# Designing a nanobody against a Pseudomonas transglutaminase-like domain-containing protein

The target is a transglutaminase-like domain-containing protein from Pseudomonas, or possibly one domain of it: MAHELHQLLSVYEAAPVECDGFVRLAHTALVNAGIQHRCLFGRVSSSDGATVSPVHLWIELEDGSLVDYRARMWLGEVTTVPHGIFNPADFPEWRYEGVQVDVPVASSALVAILTAPMPVFA

The starting nanobody, numbered sequentially rather than by an antibody scheme, is: QVQLVESGGGVVQTGDSLMLSCTVSGHTSSVKVVGWFRQTPRKQREFVAAIIVDLGITIYGNSVKGRFTVSRDNAKNMVYLRMNSLKPEDTAVYFCAVDRKLRPSVQEPSSYDYWGQGTQVTVSS

Structure prediction before any mutation:
């Protein structure tokens, strides 16, 4: 269940997109798989209020788990920052506050564009 | 220097549909969010719906979710509010508004820089 969701969504981890592109890809995959979820728009902040993300998008699953593969780009590449599919109760240092939004489903052509590799230069 | 003109208001019956339009002119490339609000006498403006224009992401107030749809025609600089299954409690002056900065507080009137004059919607029982 959680392992199967990780397999479904982790394929987009390396996609050259920020949180909005990731949520659009993940939302499309979850819709196609018939998996209930909500897309959220808001901010992530530390519990002491010292750190606040810019505007951010993530997904909430039916069981209350969150999907966020992009928090670390704003909040730091450290294990205390949530990443992937997780129970928010396991990360009490971080508060996810947002409103439900409707995200358009991506066409297969748009998915190909959003997942295309970035060029490598010598 | 963004100008907004609402149109499409009128008198309808309970259960009817109505579509409002917001024509956005001036420096339209600076527009990040277009919101719809409504106001009755003696009350503060209530959030109805918004669209984050570059992302196509939409947000709805709880009282209108499932009945109202916001959409945009980029070519015409038009934003629409389609209102289905109208109720007497939807009676209000409807305003469109523009935010030139992308803020998570899209439901707050104070986030919006420019406002239209408003259009009256009246829903009879």
């Amino acid at each position: 269940m959680a392992h199967e969701l990780h397999q479904l969504l982790s394929v987009y981890e390396a996609a050259p997109v920020e949180c909005d592109g990731f949520v659009r890809l993940a939302h499309t995959a979850l819709v196609n798989a018939g998996i209930q979820h909500r897309c959220l728009f808001g901010r992530v902040s530390s519990s002491d209020g010292a750190t606040v993300s810019p505007v951010h998008l993530w997904i909430e699953l039916e069981d209350g788990s969150l999907v966020d593969y992009r928090a670390r780009m704003w909040l730091g590449e450290v294990t205390t920052v949530p990443h992937g599919i997780f129970n928010p109760a396991d990360f009490p240092e971080w508060r996810y506050e947002g409103v439900q939004v409707d995200v358009p489903v991506a066409s297969s052509a748009l998915v190909a564009i959003l997942t295309a590799p970035m060029p490598v230069f010598a | 220097q963004v100008q907004l003109v609402e149109s499409g208001g009128g008198v309808v019956q309970t259960g009817d549909s109505l579509m409002l339009s917001c024509t956005v002119s001036g420096h339209t490339s600076s527009v990040k969010v277009v919101g719809w609000f409504r106001q009755t006498p003696r009350k503060q403006r209530e959030f109805v719906a918004a669209i984050i224009v570059d992302l196509g992401i939409t947000i709805y107030g709880n009282s209108v979710k499932g009945r109202f749809t916001v959409s945009r025609d980029n070519a015409k600089n038009m934003v629409y509010l389609r209102m289905n299954s109208l109720k007497p409690e939807d009676t209000a002056v409807y305003f469109c508004a523009v935010d030139r900065k992308l803020r998570p507080s899209v439901q707050e009137p104070s986030s919006y820089d420019y406002w239209g004059q408003g259009t009256q919607v009246t829903v009879s029982s």

All structures and binding effects described here are computed, not measured.

## Candidate 1: L55Y

L55, in the binder's CDR2 loop, rests against target D20. Replacing it with tyrosine is predicted to impair binding severely. No reliable complex emerges, so there are no new contacts to inspect, but the larger, more rigid ring may not fit where leucine does. The starting design remains the current lead.

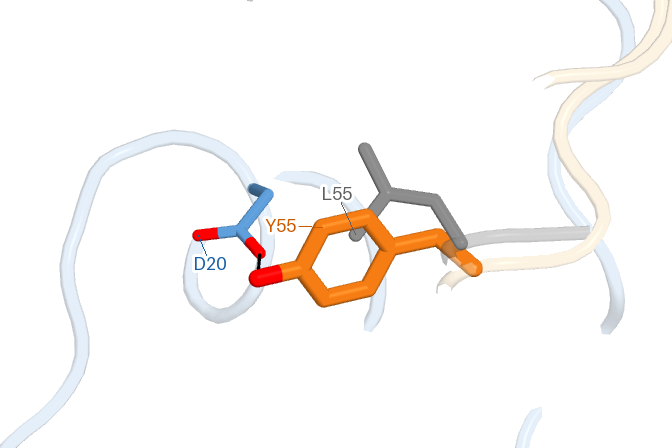
L55Y beside target D20, with the old side chain in gray, the new one in orange and the target in blue. Throughout, dashed lines are the polar contacts of just the one model drawn; a bond that most other predictions lack is treated as absent in the text.

## Candidate 2: L55S and P109L

Binder L55, the neighbour of target D20, becomes serine, while P109 in CDR3, which has no lasting target contact, becomes leucine. The pair is predicted to impair binding greatly and is dropped. The nanobody cannot be placed with confidence. Lost packing at 55 or an altered loop shape at 109 could be responsible.

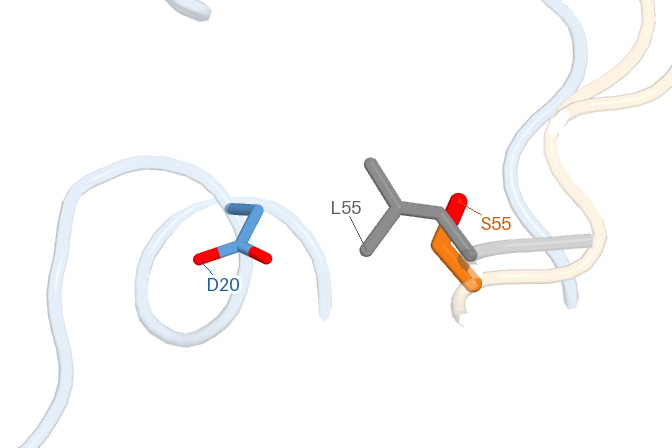
L55S shown with target D20.

## Candidate 3: G56P and T58Q

Both substitutions fall in CDR2, where G56 grazes target D102 and P104, and T58 forms a backbone-to-backbone hydrogen bond with target D102. Predicted binding is sharply impaired, and the current lead stands. No trustworthy pose results. Glutamine could in principle keep a backbone bond, so one suspicion is that proline distorts this stretch, although neither change is tested alone.

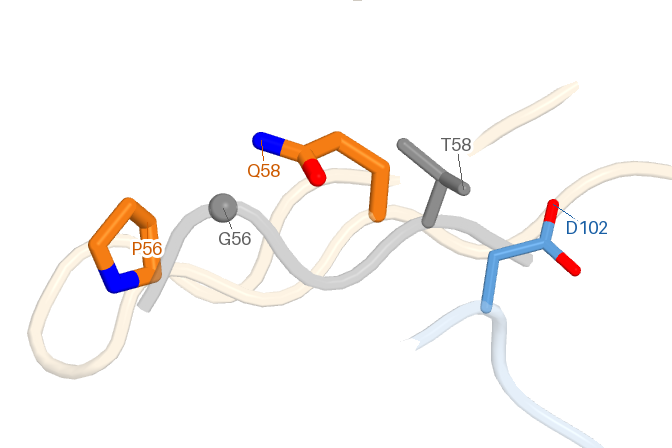
G56P and T58Q near target D102.

## Candidate 4: G56D and P104D

Aspartate replaces both binder G56, which brushes target D102 and P104, and the binder's own P104, which lies in CDR3 against target G42, R43 and V55. This is predicted to improve binding, and the candidate becomes the current lead.

D56 keeps the same glancing contacts, while D104 packs against target R43 and forms a salt bridge with it. Charge pairing is a plausible reason for the gain, but its share cannot be separated from that of G56D.

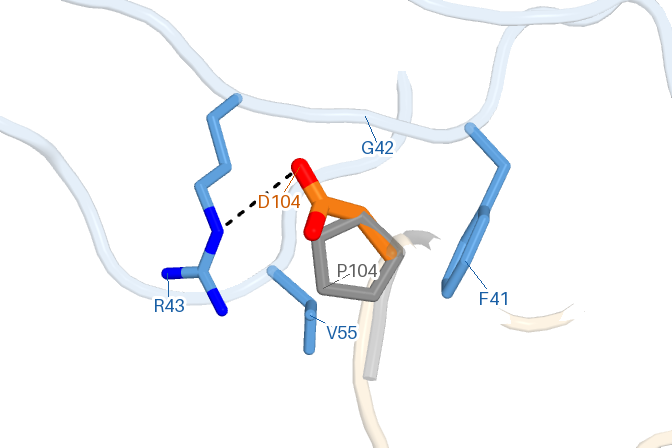
Binder P104D among target F41, G42, R43 and V55.

## Candidate 5: I52S and I57V

In CDR2, I52 leans on target F41, and I57 sits against target L57, V101 and V103. Changing them to serine and valine is predicted to impair binding heavily, so neither is kept. The modelled complex is too uncertain to read. Both substitutions remove nonpolar bulk, probably leaving this hydrophobic surface poorly covered.

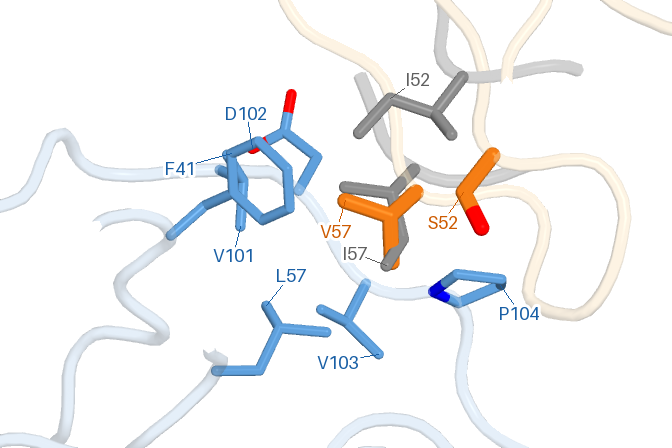
I52S and I57V with target F41, L57 and V101 through P104.

## Candidate 6: V106L

V106 in CDR3 only just reaches target F41. Lengthening it to leucine is predicted to improve binding, giving a new current lead.

L106 now packs against the F41 ring, and binder I59 gains a contact with target V99. Because this is a lone substitution, the gain belongs to it. The likely reason is that leucine's extra reach closes a gap beside the aromatic ring and buries more nonpolar surface.

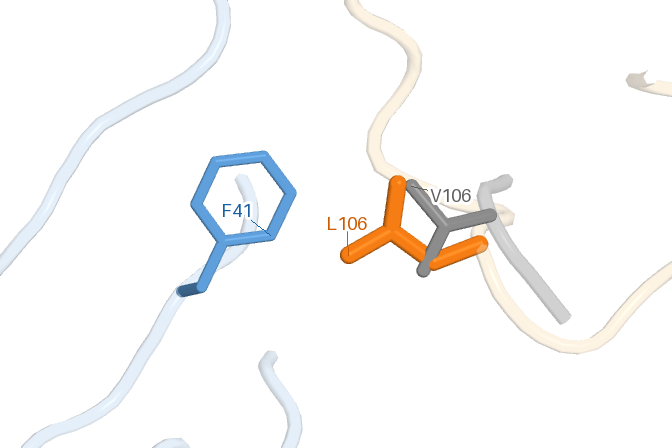
V106L next to target F41.

## Candidate 7: I57Q, L102I and R103Y

Binder I57, touching target L57, V101 and V103, becomes glutamine. In CDR3, L102, which packs against target F41 and V55, becomes isoleucine, and R103, which skims the same residues, becomes tyrosine. Together they are predicted to impair binding greatly and are discarded. No dependable pose is found. A polar amide on a hydrophobic patch is a likely cost, though the CDR3 changes may contribute.

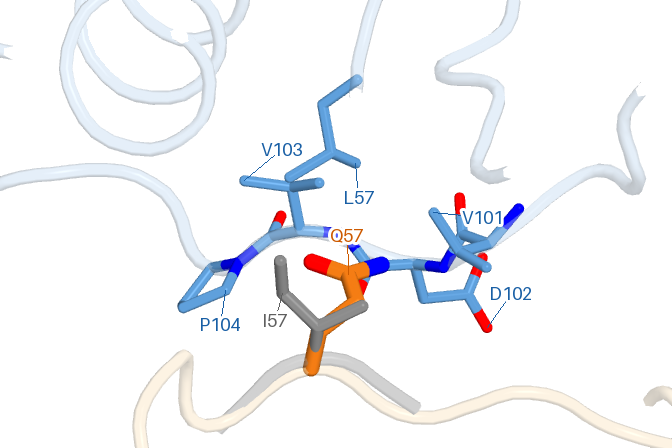
I57Q overlaid on the earlier design's pose, with target L57 and V101 through P104.

## Candidate 8: D104V and P109E

Binder D104, which contacts target G42 and R43 and forms the salt bridge to R43, becomes valine. P109, with no stable partner on the target, becomes glutamate. Predicted binding is essentially unchanged, so the current lead stays.

V104 lies against target F41, G42, R43 and V55, while E109 makes no consistent contact. Broader packing may make up for the lost charge pair, which appears to be dispensable.

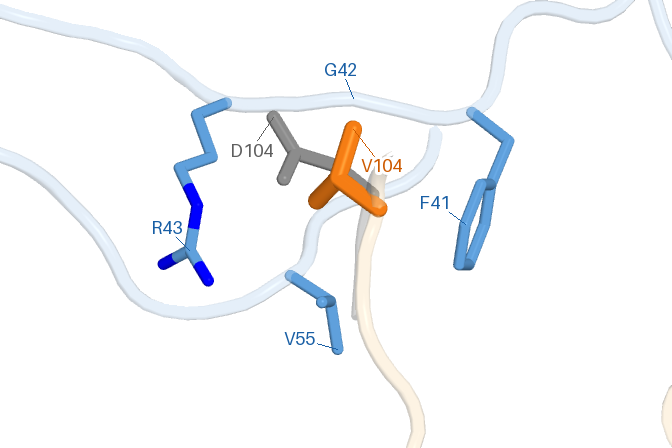
D104V with target F41, G42, R43 and V55.

## Candidate 9: L55S

Serine again replaces binder L55 next to target D20, this time alone. The substitution is predicted to impair binding and is set aside.

S55 only brushes target R24 and P104, and a new contact between binder D104 and target F41 does not make up the loss. Taken with candidate 1, this suggests that the site suits a medium-sized aliphatic side chain, with serine too small and tyrosine too bulky.

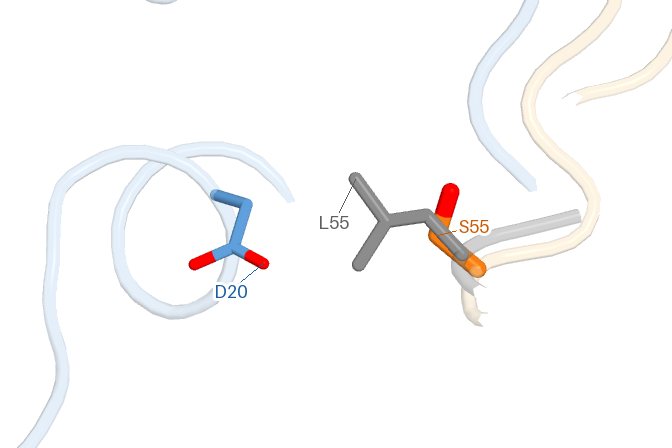
L55S beside target D20.

## Candidate 10: T58E, D104R and L106F

These substitutions affect the binder's backbone partner for target D102 (T58), its salt bridge to target R43 (D104) and its packing against target F41 (L106). A large impairment of binding is predicted, and none is carried forward.

Without a credible pose, only general chemistry offers reasons. E58 could repel target D102, R104 could repel target R43, and F106 could crowd target F41.

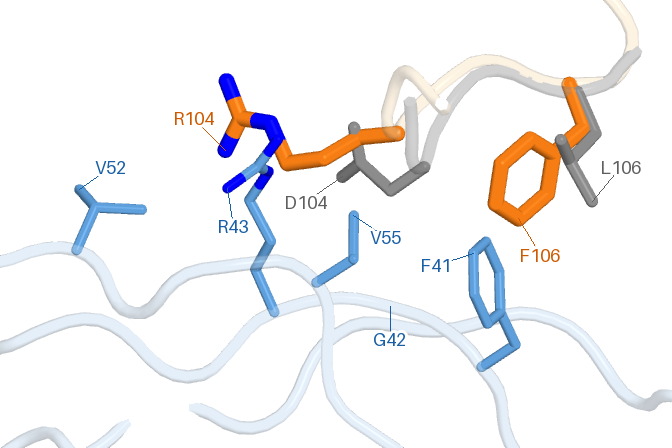
D104R and L106F overlaid on the earlier design's pose, with target F41, G42, R43, V52 and V55.

## Candidate 11: I59T and D104L

Threonine replaces CDR2's I59, which rests on target V99 and V101. Leucine replaces binder D104, which meets target G42 and R43. The combination is predicted to impair binding strongly, leaving the current lead in place.

T59 keeps V101 and hydrogen-bonds to the backbone of target Q100, but loses V99. L104 still touches G42 and R43, without a salt bridge. The new hydrogen bond apparently cannot repay what one or both substitutions cost.

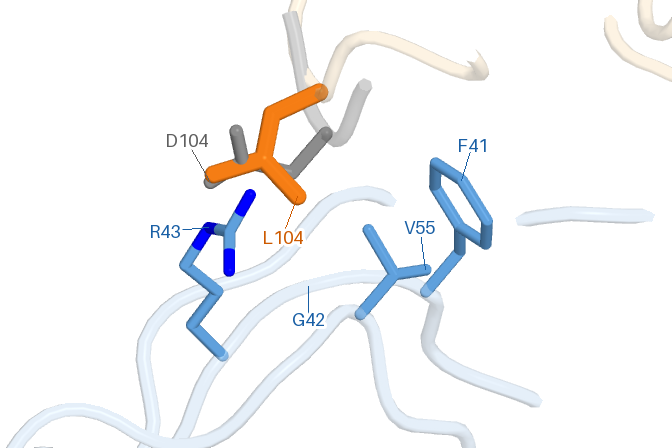
D104L among target F41, G42, R43 and V55.

## Candidate 12: D104V, S105G and P109E

Binder D104, the salt-bridge partner of target R43, becomes valine. S105 and P109, neither in steady contact with the target, become glycine and glutamate. This set is predicted to improve binding, and all three enter the current lead.

V104 packs against target G42, R43 and V55, while G105 and E109 have no lasting contacts. The only difference from candidate 8 is S105G, so glycine earns the credit in this background. Contacts do not explain why; perhaps its flexible backbone lets CDR3 settle with less strain.

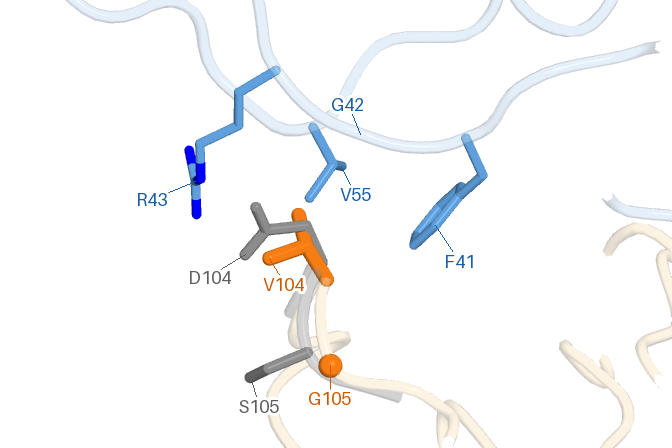
D104V and S105G with target F41, G42, R43 and V55.

## Candidate 13: I52A

Binder I52 lies against target F41. Trimming it to alanine is predicted to impair binding, so isoleucine is retained.

A52 no longer holds a target contact, and binder I57 picks up target F41 while losing target V103. It looks as though I57 shifts toward the vacancy, covering one hydrophobic spot at the expense of another.

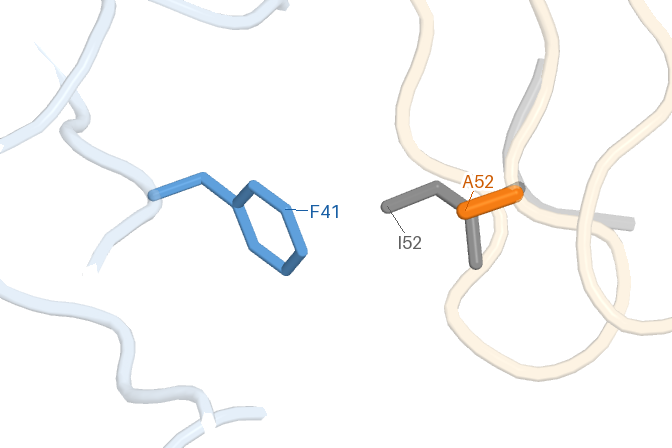
I52A next to target F41.

## Candidate 14: V104P and Q107E

Binder V104, against target G42, R43 and V55, reverts to proline. Q107, a CDR3 residue with no consistent target contact, becomes glutamate. Binding is predicted to stay about the same, and the current lead is kept.

The proline touches R43 and V55, and E107 just grazes target V99. Proline and valine seem to serve similarly here, both being compact and nonpolar.

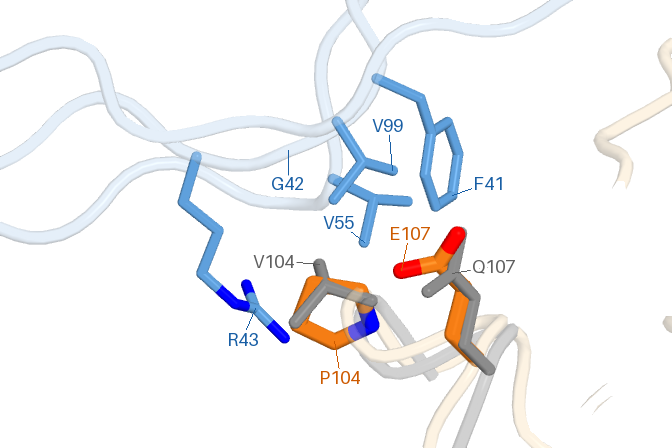
V104P and Q107E with target F41, G42, R43, V55 and V99.

## Candidate 15: I57V and L106Q

Valine replaces binder I57, which spans target L57, V101 and V103, and glutamine replaces L106 on target F41. These are predicted to impair binding severely and are not adopted.

V57 reaches only V101. Q106 still meets F41, but binder I59 loses target V99 and binder V104 loses target R43. A shorter side chain at one site and a more polar one at the other probably loosen the wider interface, in unknown proportions.

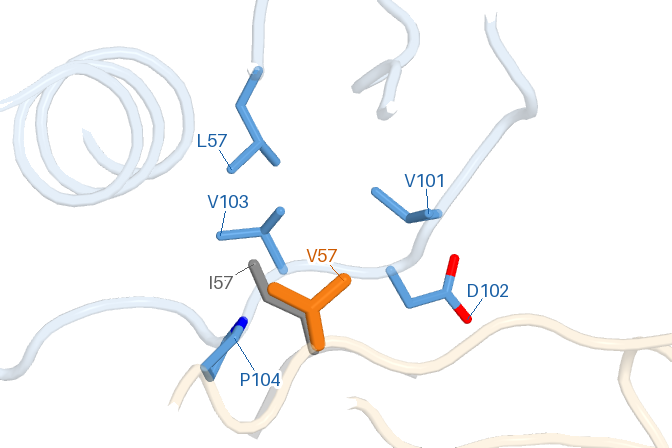
I57V with target L57 and V101 through P104.

## Candidate 16: T58V, R103K and L106F

In the binder, T58 bonds to the backbone of target D102, R103 lightly touches target F41, and L106 packs against that ring. Swapping in valine, lysine and phenylalanine is predicted to impair binding greatly, and the current lead holds.

No convincing complex is obtained. L106F also appears in candidate 10, hinting that an aromatic ring is too large here, but it is never tested alone.

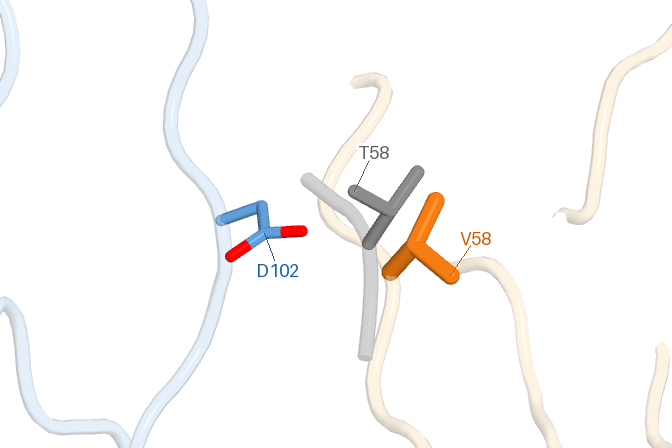
T58V beside target D102.

## Candidate 17: I52L, I57F and I59A

Three CDR2 isoleucines change: I52 on target F41, I57 on target L57, V101 and V103, and I59 on target V99 and V101. The prediction is impaired binding, so the current lead is unchanged.

L52 keeps F41, and F57 keeps its partners and adds target P104. A59, however, only skims target Q100 and V101. Lost packing at 59 is the most visible explanation, though the other side chains may also fit less well.

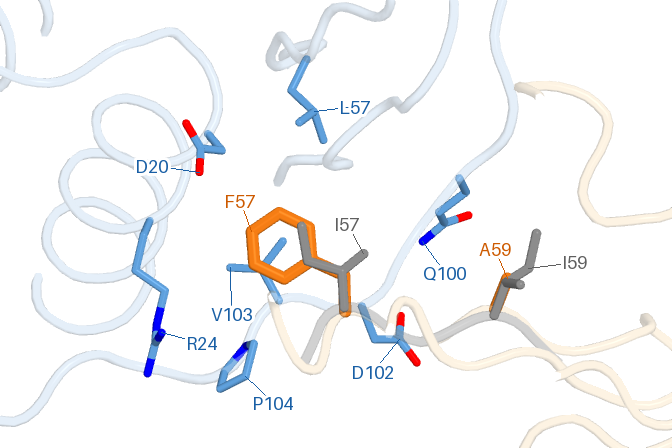
I57F and I59A with target D20, R24, L57, Q100, D102, V103 and P104.

## The final design and what the target wants

The best design is candidate 12, which carries G56D, P104V, S105G, V106L and P109E and is predicted to bind far better than the start, with a confidently modelled interface. Its sequence is: QVQLVESGGGVVQTGDSLMLSCTVSGHTSSVKVVGWFRQTPRKQREFVAAIIVDLDITIYGNSVKGRFTVSRDNAKNMVYLRMNSLKPEDTAVYFCAVDRKLRVGLQEESSYDYWGQGTQVTVSS

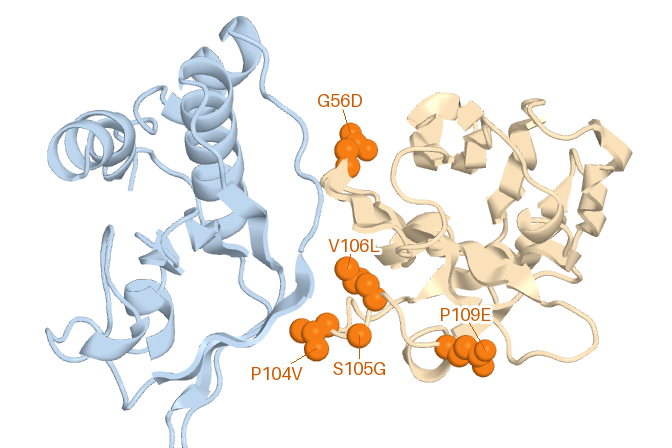
The final complex, with the target in pale blue, the binder in pale orange and side chains that differ from the start as orange spheres.

The predictions favor closely fitted aliphatic side chains over a largely hydrophobic target surface. Binder I52, L102 and L106 gather around target F41, with L102 also reaching target V55. Binder I57 covers target L57, V101 and V103, while I59 covers target V99 and V101. Binder L55 rests against target D20, and the backbone of T58 hydrogen-bonds to target D102.

Binder position 104 is more permissive: valine or proline can pack near target R43, or aspartate can pair with its charge. With valine there, the predictions favor glycine at 105, even without a direct contact. D56 and E109 are carried along with no individually demonstrated benefit.

The predictions disfavor alanine at binder position 52 and serine or tyrosine at 55. On the weaker evidence of combined substitutions, they also discourage smaller or polar residues at 57 and 59, proline at 56, replacing T58, arginine or leucine at 104, and glutamine or phenylalanine at 106.